The target was a bacterial periplasmic heavy metal sensor.

Target sequence: MSVKKTLWIFLLSLLLGSAPAWADPWKEAKDPRERSRERIQMMKIWKMTEVLKLDREGAARFIAVNNYYEETRRKVRHDFNEDIQRVRNILRDMNPPERELKDLVIRLKNRKKEINDLENKQLEEEMNLLKPEQQARYFLFQIDFRREMEDIIREVQGERPPRPGFEKPPERIR

Starting minibinder sequence: MSRREREIIEILEEILDELFYLIMALYEYVEENPDANSDEIIAIIDALYDIYMAVLEVRDKIKEE

Modelled complex:
Amino acid sequence: MSVKKTLWIFLLSLLLGSAPAWADPWKEAKDPRERSRERIQMMKIWKMTEVLKLDREGAARFIAVNNYYEETRRKVRHDFNEDIQRVRNILRDMNPPERELKDLVIRLKNRKKEINDLENKQLEEEMNLLKPEQQARYFLFQIDFRREMEDIIREVQGERPPRPGFEKPPERIR
Amino acid sequence: MSRREREIIEILEEILDELFYLIMALYEYVEENPDANSDEIIAIIDALYDIYMAVLEVRDKIKEE
């Protein structure tokens, strides 16, 4: 282990004040939703670079592509959510304006198609940066990630046991 | 590294794995349900993130020895 890396980490901590994260003045200055999003994106990206065993150059390319598609989909999803809120408001009226609803439905369908198209393009472009072993690790990570998240959501909600034939695989022992 | 240190690291890595997926699941819930109690869930995510980083720091410190 390099002593120089440890020294750099320690010096960075001193420069940032060593204060607990809840006392960070930059934390109070940022919108909590945006701060949380940035943290989540960073965590996911670091996990992916570790799982994919990317070197520095490969990680930089992968992160650049990933950031582009995540931000692009986020903008479309934001617009989709705004249109959904407008639909909710209009449907509170006993006589909702049919013309506006028709236009909103068309937009919602187009935005949903756009999100799906962006997901497919992201998969293609990220896979093109990877060697075959890394491509396999990419697919395994995505499948395991989805499964783990679904399992957590079901436990929190207290949902019924899995249907017959849809049993969880045994948890891996290291 | 001692046998006990390896055992502690394995426990910490299990905790990190569980925290990782819990944080991701909570964030996906917030993204899919913009009308939910999002501000409270985001505060929970921030607290879990701080715990995650603290556990990660402890693991890395033990590995350096």
């Amino acid at each position: 282990m390099s002593v120089k890396k440890t020294l750099w980490i320690f010096l960075l901590s001193l420069l940032l004040g060593s204060a607990p994260a809840w006392a960070d003045p930059w934390k109070e200055a940022k919108d909590p939703r945006e701060r949380s999003r940035e943290r989540i994106q960073m965590m996911k990206i670091w996990k992916m670079t570790e799982v994919l065993k990317l070197d520095r150059e490969g990680a930089a390319r992968f992160i650049a592509v990933n950031n582009y598609y995540e931000e692009t989909r986020r903008k479309v999803r934001h617009d989709f959510n705004e249109d959904i809120q407008r639909v909710r408001n209009i449907l509170r009226d006993m006589n909702p304006p049919e013309r506006e609803l028709k236009d909103l439905v068309i937009r919602l369908k187009n935005r949903k198609k756009e999100i799906n198209d962006l997901e497919n393009k992201q998969l293609e472009e990220e896979m093109n940066l990877l060697k075959p072993e890394q491509q396999a690790r990419y697919f395994l990570f995505q499948i395991d990630f989805r499964r783990e998240m679904e399992d957590i959501i079901r436990e929190v909600q207290g949902e019924r046991p899995p249907r017959p034939g849809f049993e969880k695989p045994p948890e891996r022992i290291r | 590294m001692s046998r006990r240190e390896r055992e502690i690291i394995e426990i910490l890595e299990e905790i990190l794995d569980e925290l990782f997926y819990l944080i991701m699941a909570l964030y996906e819930y917030v993204e899919e349900n913009p009308d939910a109690n999002s501000d409270e869930i985001i505060a929970i995510i921030d607290a879990l993130y701080d715990i995650y980083m603290a556990v990660l720091e402890v693991r890395d410190k033990i590995k350096e020895e």

All structures and binding outcomes here were predicted by computation, not measured.

## Mutant 1: I42→L, E64→K

On the binder's second helix, I42 rested against target P32, R33 and S36, while E64 had no lasting partner. According to the model, the mutations likely had little effect on binding, so the starting design remained the running best. The pose shifted, but L42 still met target P32 and R33, suggesting that either branched side chain fitted. K64 stayed free.

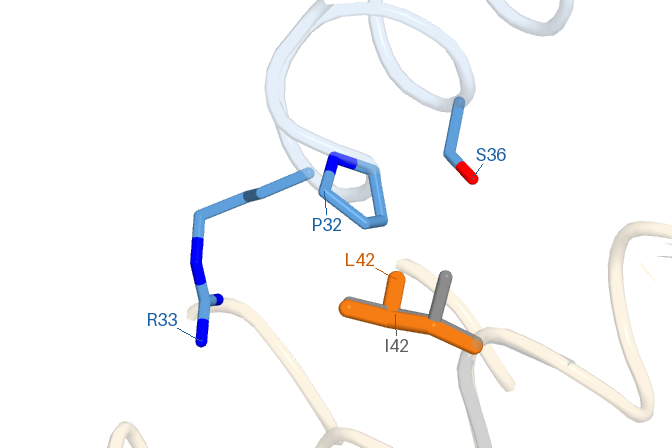
I42→L near target P32, R33 and S36, with the old binder overlaid on the new pose (old side chain gray, new orange, target residues blue). Throughout, dashed lines are the polar contacts of just the one model drawn; the text goes by what most predictions agree on, which may be fewer bonds.

## Mutant 2: F20→L, D50→P

F20, on the binder's first helix, lay against target M43, K44, K47 and F145, and D50, on the second, formed a salt bridge with target K27. Owing to these mutations, the complex was predicted to weaken, and both were dropped. L20 fell short of target K44, and P50 lost the bridge. Reduced packing or proline's disruption of helical hydrogen bonds could have been responsible.

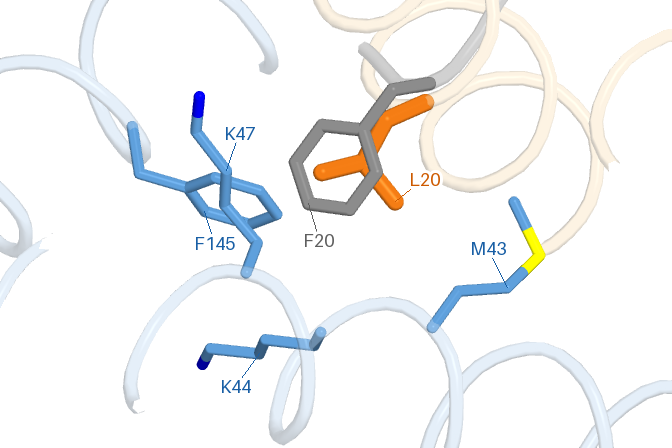
F20→L with target M43, K44, K47 and F145.

## Mutant 3: A25→G, Y49→F

The binder's first-helix A25 touched target M149 and I152, and its second-helix Y49 touched target R39 and M43. Predicted affinity after the mutations stood above that of the running best, and both were kept.

F49 held the same partners without a hydroxyl, while G25 only grazed the target. Binder D17 and E18 gained salt bridges to target R172, and binder Y21 reached target M149 as binder E28 left it. Removing a methyl group may have let the first helix settle differently, and phenylalanine may have better suited its greasy neighbors.

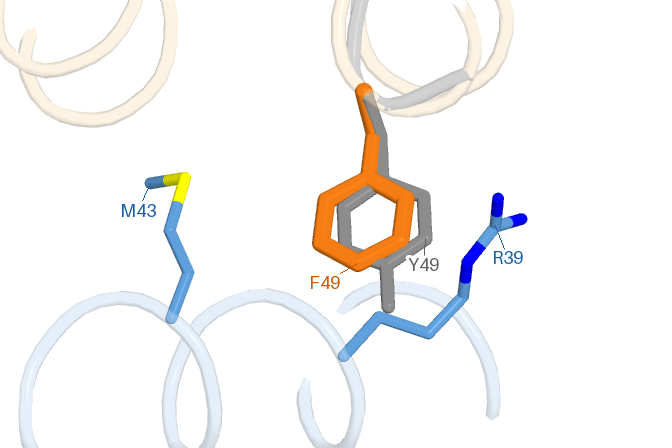
Y49→F with target R39 and M43, the old binder overlaid on the new pose.

## Mutant 4: D17→E, F49→L

Binder D17 paired with target K47 and R172, and F49 leaned on target R39 and M43. The mutant was expected to associate about as readily as the running best and was not adopted. E17 kept only the K47 bridge, while L49 added target I40. Leucine seemed an acceptable nonpolar substitute, though a gain and a loss could have canceled.

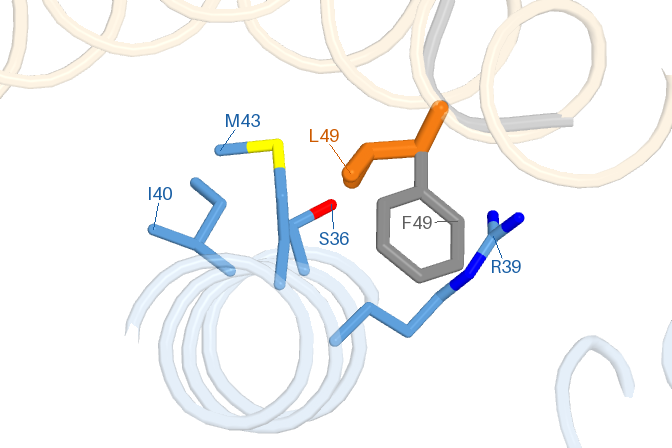
F49→L with target S36, R39, I40 and M43, the old binder overlaid on the new pose.

## Mutant 5: E13→S, F49→Y

The binder's first-helix E13 brushed target R174, and F49 sat on target R39 and M43. Against the target, this variant was predicted to perform worse than the running best and was discarded. S13 made no stable contact, and Y49 kept the ring's partners. Binder Y21 lost target R172, and binder Y29 lost target I153. The restored hydroxyl may have been costly to bury, or the lost negative charge may have mattered.

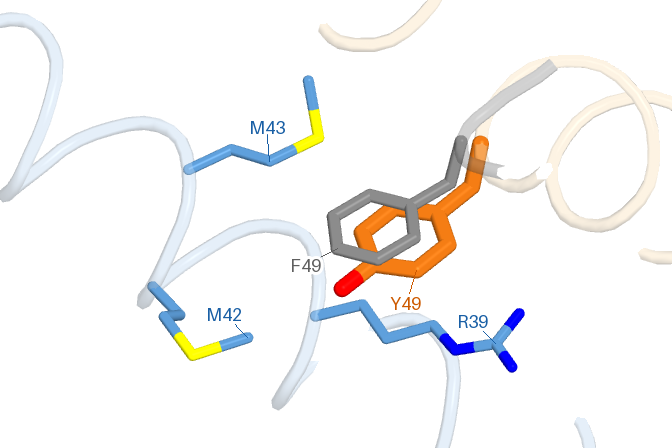
F49→Y with target R39, M42 and M43.

## Mutant 6: E18→R, I42→L, L56→F

In the binder, E18 bridged to target R172, I42 now only skimmed target P32 and S36, and second-helix L56 had no regular partner. The model indicated that the mutations likely diminished binding, and none was kept. L42 met target P32 and R33, and F56 reached target K5 and W46, but the bridges to R172 vanished. A positive charge near that arginine plausibly outweighed the added packing.

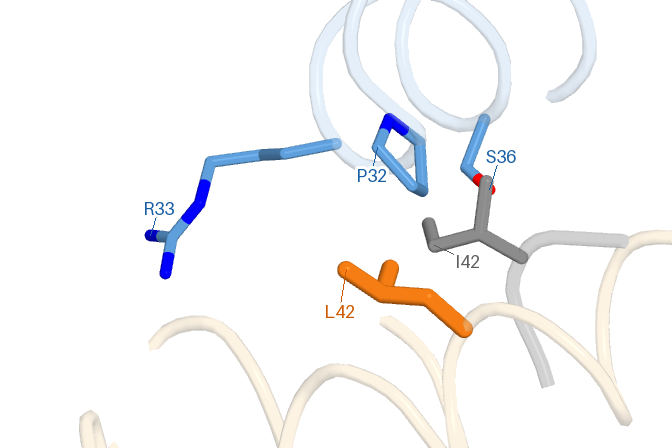
I42→L with target P32, R33 and S36.

## Mutant 7: D17→Y, M24→L, D39→Q

The binder's first-helix M24 nestled among target I40, M43, K44, F145 and M149. Binder D17 bridged to target K47 and R172, and second-helix D39 grazed target R33. With these mutations the modeled complex weakened greatly, and all were rejected.

Y17 traded the salt bridges for a hydrogen bond to target E148, L24 lost target I40 and M149, and Q39 was unengaged. Losing charge pairing and nonpolar contact together probably did the damage.

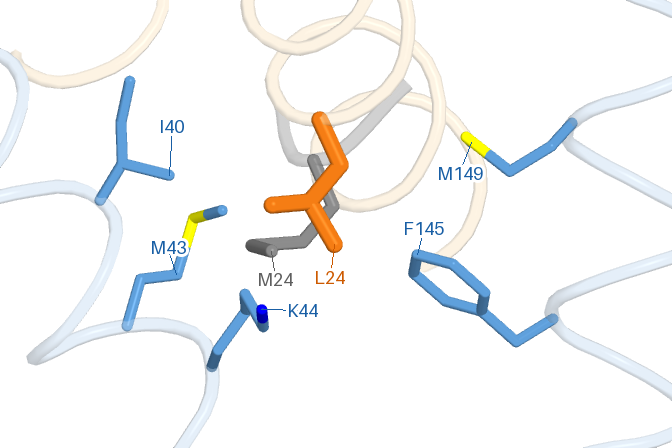
M24→L with target I40, M43, K44, F145 and M149.

## Mutant 8: Y27→E, F49→M

The binder's first-helix Y27 lay on target R37 and I40, and F49 on target R39 and M43. Computed affinity fell below that of the running best, which stayed in place. E27 bridged to target R33 and M49 added target I40, but the pose shifted and binder D17 and E18 lost their bridges to target R172. New charge pairs at one end of the helix may have come at the expense of those farther along.

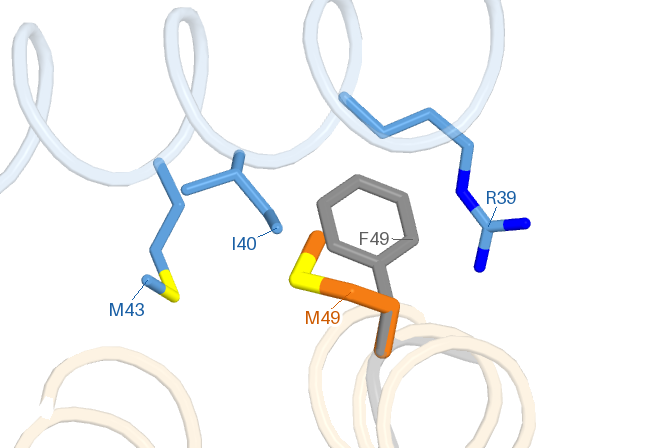
F49→M with target R39, I40 and M43, the old binder overlaid on the new pose.

## Mutant 9: F20→L, Y21→H

Binder F20 contacted target M43, K44, K47, F141 and F145, and its neighbor Y21 contacted target F145, E148, M149 and R172. The mutant was predicted to associate far less readily than the running best and was dropped. No reliable pose emerged, so new contacts could not be read. The large rings probably served as an anchor that the smaller side chains could not supply.

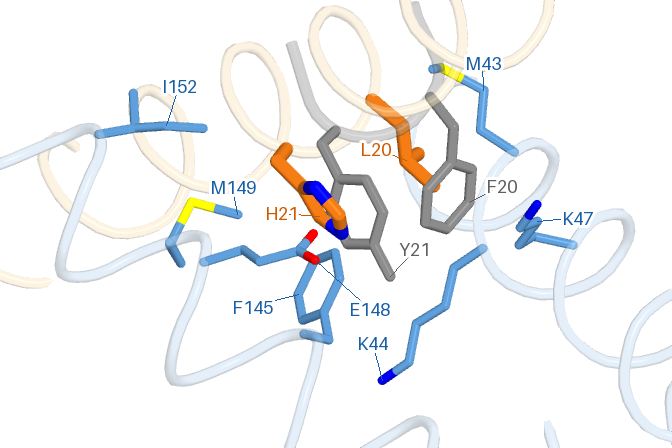
F20→L and Y21→H with target M43, K44, K47, F145, E148, M149 and I152.

## Mutant 10: E18→S, M24→A

Binder E18 paired with target R172, while M24 spanned target I40, M43, K44, F145 and M149. In the predictions, this variant performed far worse than the running best and was set aside. A24 touched only target F145, and neither S18 nor binder D17 bridged to R172. The cause may have been the lost charge pairs, or a gap left by methionine in otherwise unchanged surroundings.

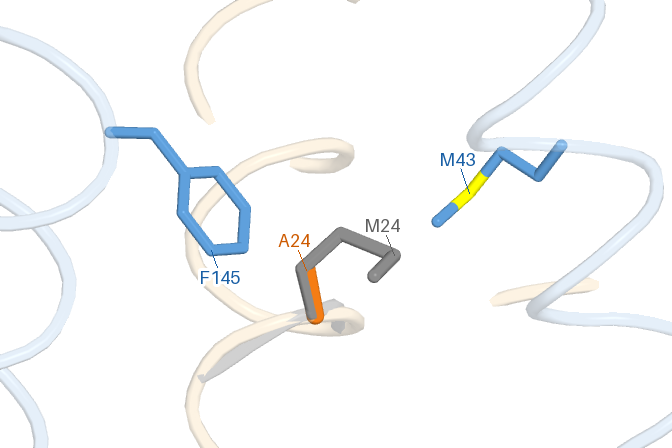
M24→A with target M43 and F145, the old binder overlaid on the new pose.

## Mutant 11: E14→K, L22→T

On the binder's first helix, E14 lightly touched target R174, as L22 did target I152. From what the model said, the mutations likely reduced binding, so neither was retained. K14 had no steady partner, T22 still grazed I152, and binder D17 lost its bridge to target R172. Lysine may have been unwelcome near these arginines, and threonine favors helices less than leucine does.

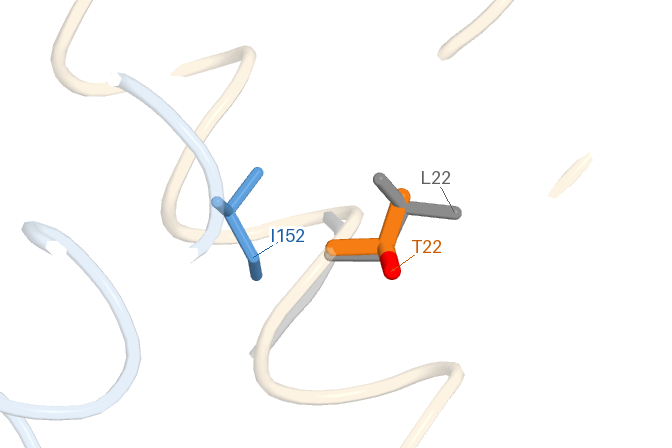
L22→T with target I152, the old binder overlaid on the new pose.

## Mutant 12: I23→A, S38→A

The binder's first-helix I23 pressed on target I40 and M43, and S38, in its connecting loop, hydrogen-bonded to target R33. Owing to the mutations, the predicted complex strengthened, and this became the running best. A23 kept only M43, A38 lost the hydrogen bond, and binder E13 gained packing against target R174. The contact changes, mostly losses, did not explain the improvement, though relief of crowding was possible.

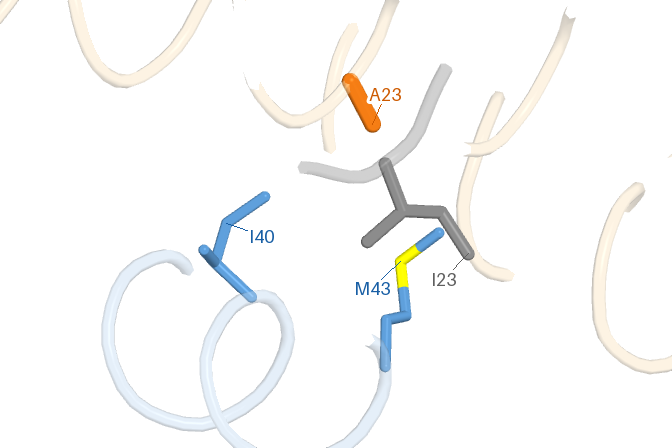
I23→A with target I40 and M43.

## Mutant 13: A23→R, F49→Y

Binder A23 and F49 shared target M43, and F49 also met target R39 and M42. Predicted affinity after the mutations stood far below that of the running best, and both were discarded. The binder could not be placed with confidence. A long, charged arginine and an added hydroxyl were presumably poor matches for this methionine-rich surface.

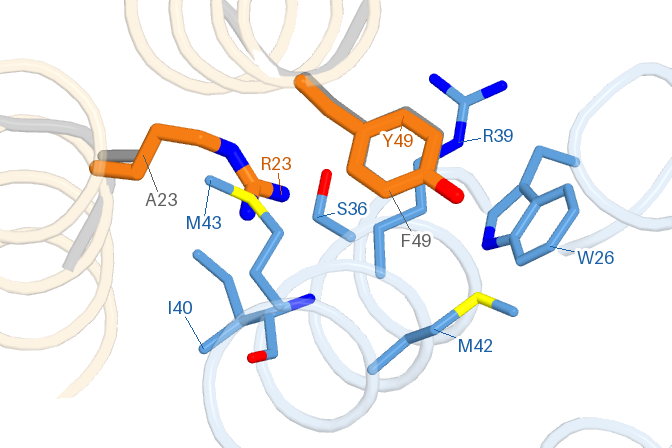
A23→R and F49→Y overlaid on the earlier design's pose, with target W26, S36, R39, I40, M42 and M43.

## Mutant 14: Y27→I, L56→P

Binder Y27 covered target S36, R37 and I40, and L56 now rested on target W46. The mutant was expected to associate much less readily than the running best and was rejected. I27 kept the same partners, whereas P56 left W46 for target K5, and binder R59 lost its bridge to target E50. Proline distorting the second helix seemed the likelier cause, although it was not tested alone.

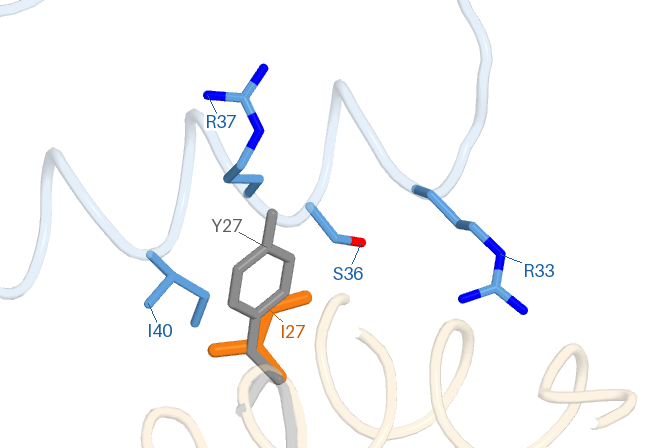
Y27→I with target R33, S36, R37 and I40.

## Mutant 15: M24→A, Y27→G, I42→L

Binder M24 reached target I40, M43, K44, F145 and M149. One turn along, Y27 met target S36, R37 and I40, while binder I42 met target P32 and R33. This variant was predicted to perform better than the running best, and all its mutations were carried forward.

A24 kept F145 and M149, G27 only skimmed I40, and L42 retained its partners. Binder L22 gained packing on target I152, binder E28 on target M149, and binder V30 formed a backbone hydrogen bond with target R33. Shrinking positions 24 and 27 together, with A23 already present, may have let the helix approach more closely. M24→A had also appeared in mutant 10, a reminder not to judge a mutation from one combination.

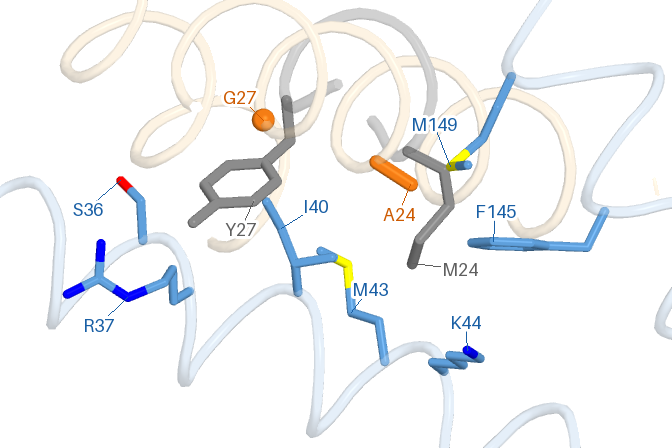
M24→A and Y27→G with target S36, R37, I40, M43, K44, F145 and M149.

## Mutant 16: Y21→R, F49→Y

Binder Y21 lay against target F145, E148 and R172, and F49 against target R39, M42 and M43. With these mutations the computed complex weakened sharply, and neither was kept. R21 retained only E148, and Y49 lost M42. Arginine probably could not replace the aromatic packing on F145. Every return to Y49 had accompanied a predicted decline, though always alongside another mutation.

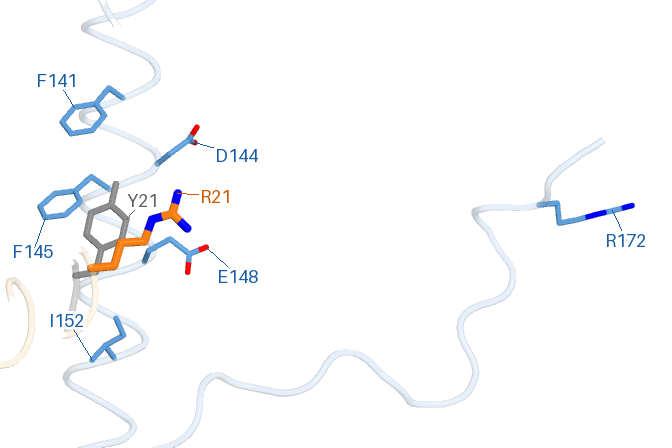
Y21→R with target F141, D144, F145, E148, I152 and R172.

## Mutant 17: E14→D, E28→F, Y52→E

In the binder, E14 brushed target R172 and R174, first-helix E28 lay on target M149 and I153, and second-helix Y52 on target M43. Predicted affinity stood far below that of the running best, so the mutations were dropped. D14 gained a bridge to R174 and F28 added target F145, but E52 scarcely reached M43. Putting a charge beside that methionine, or bulk under the first helix, may have outweighed the new contacts.

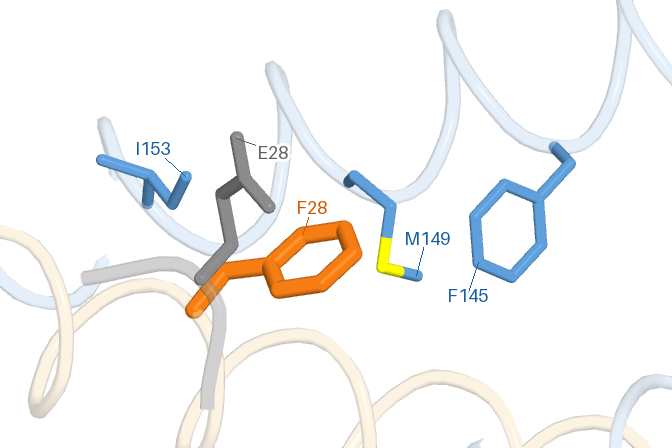
E28→F with target F145, M149 and I153.

## The resulting design

Mutant 15 was the overall best, carrying I23→A, M24→A, A25→G, Y27→G, S38→A, I42→L and Y49→F. It was predicted to bind far better than the starting design, with a confidently modeled interface.

Final sequence: MSRREREIIEILEEILDELFYLAAGLGEYVEENPDANADEILAIIDALFDIYMAVLEVRDKIKEE

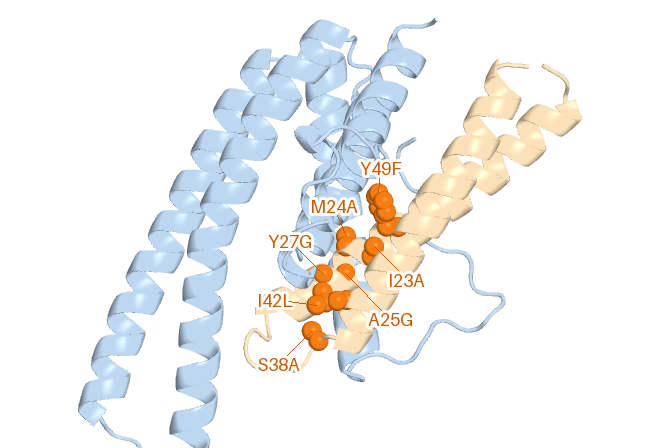
The final complex, with the target pale blue, the binder pale orange and side chains that differ from the start as orange spheres.

The predictions favored aromatic residues at binder positions 20 and 21 against target F145, and a nonpolar residue at 49, phenylalanine or perhaps leucine, against target M43. Binder Y52 also covered M43, and binder L56 met target W46. Around this core, acidic binder residues matched the target's basic ones: D17 with K47 and R174, E18 with R172, E31 with R37, and D46 with R35 and R39.

They also favored alanine or glycine at binder positions 23, 24, 25 and 27 in combination, although none of these was tested alone. They disfavored mutants that put proline in the second helix, positive charge at binder positions 14, 18 or 23, or a hydroxyl on the ring at 49, and those that replaced binder F20, Y21 or Y52.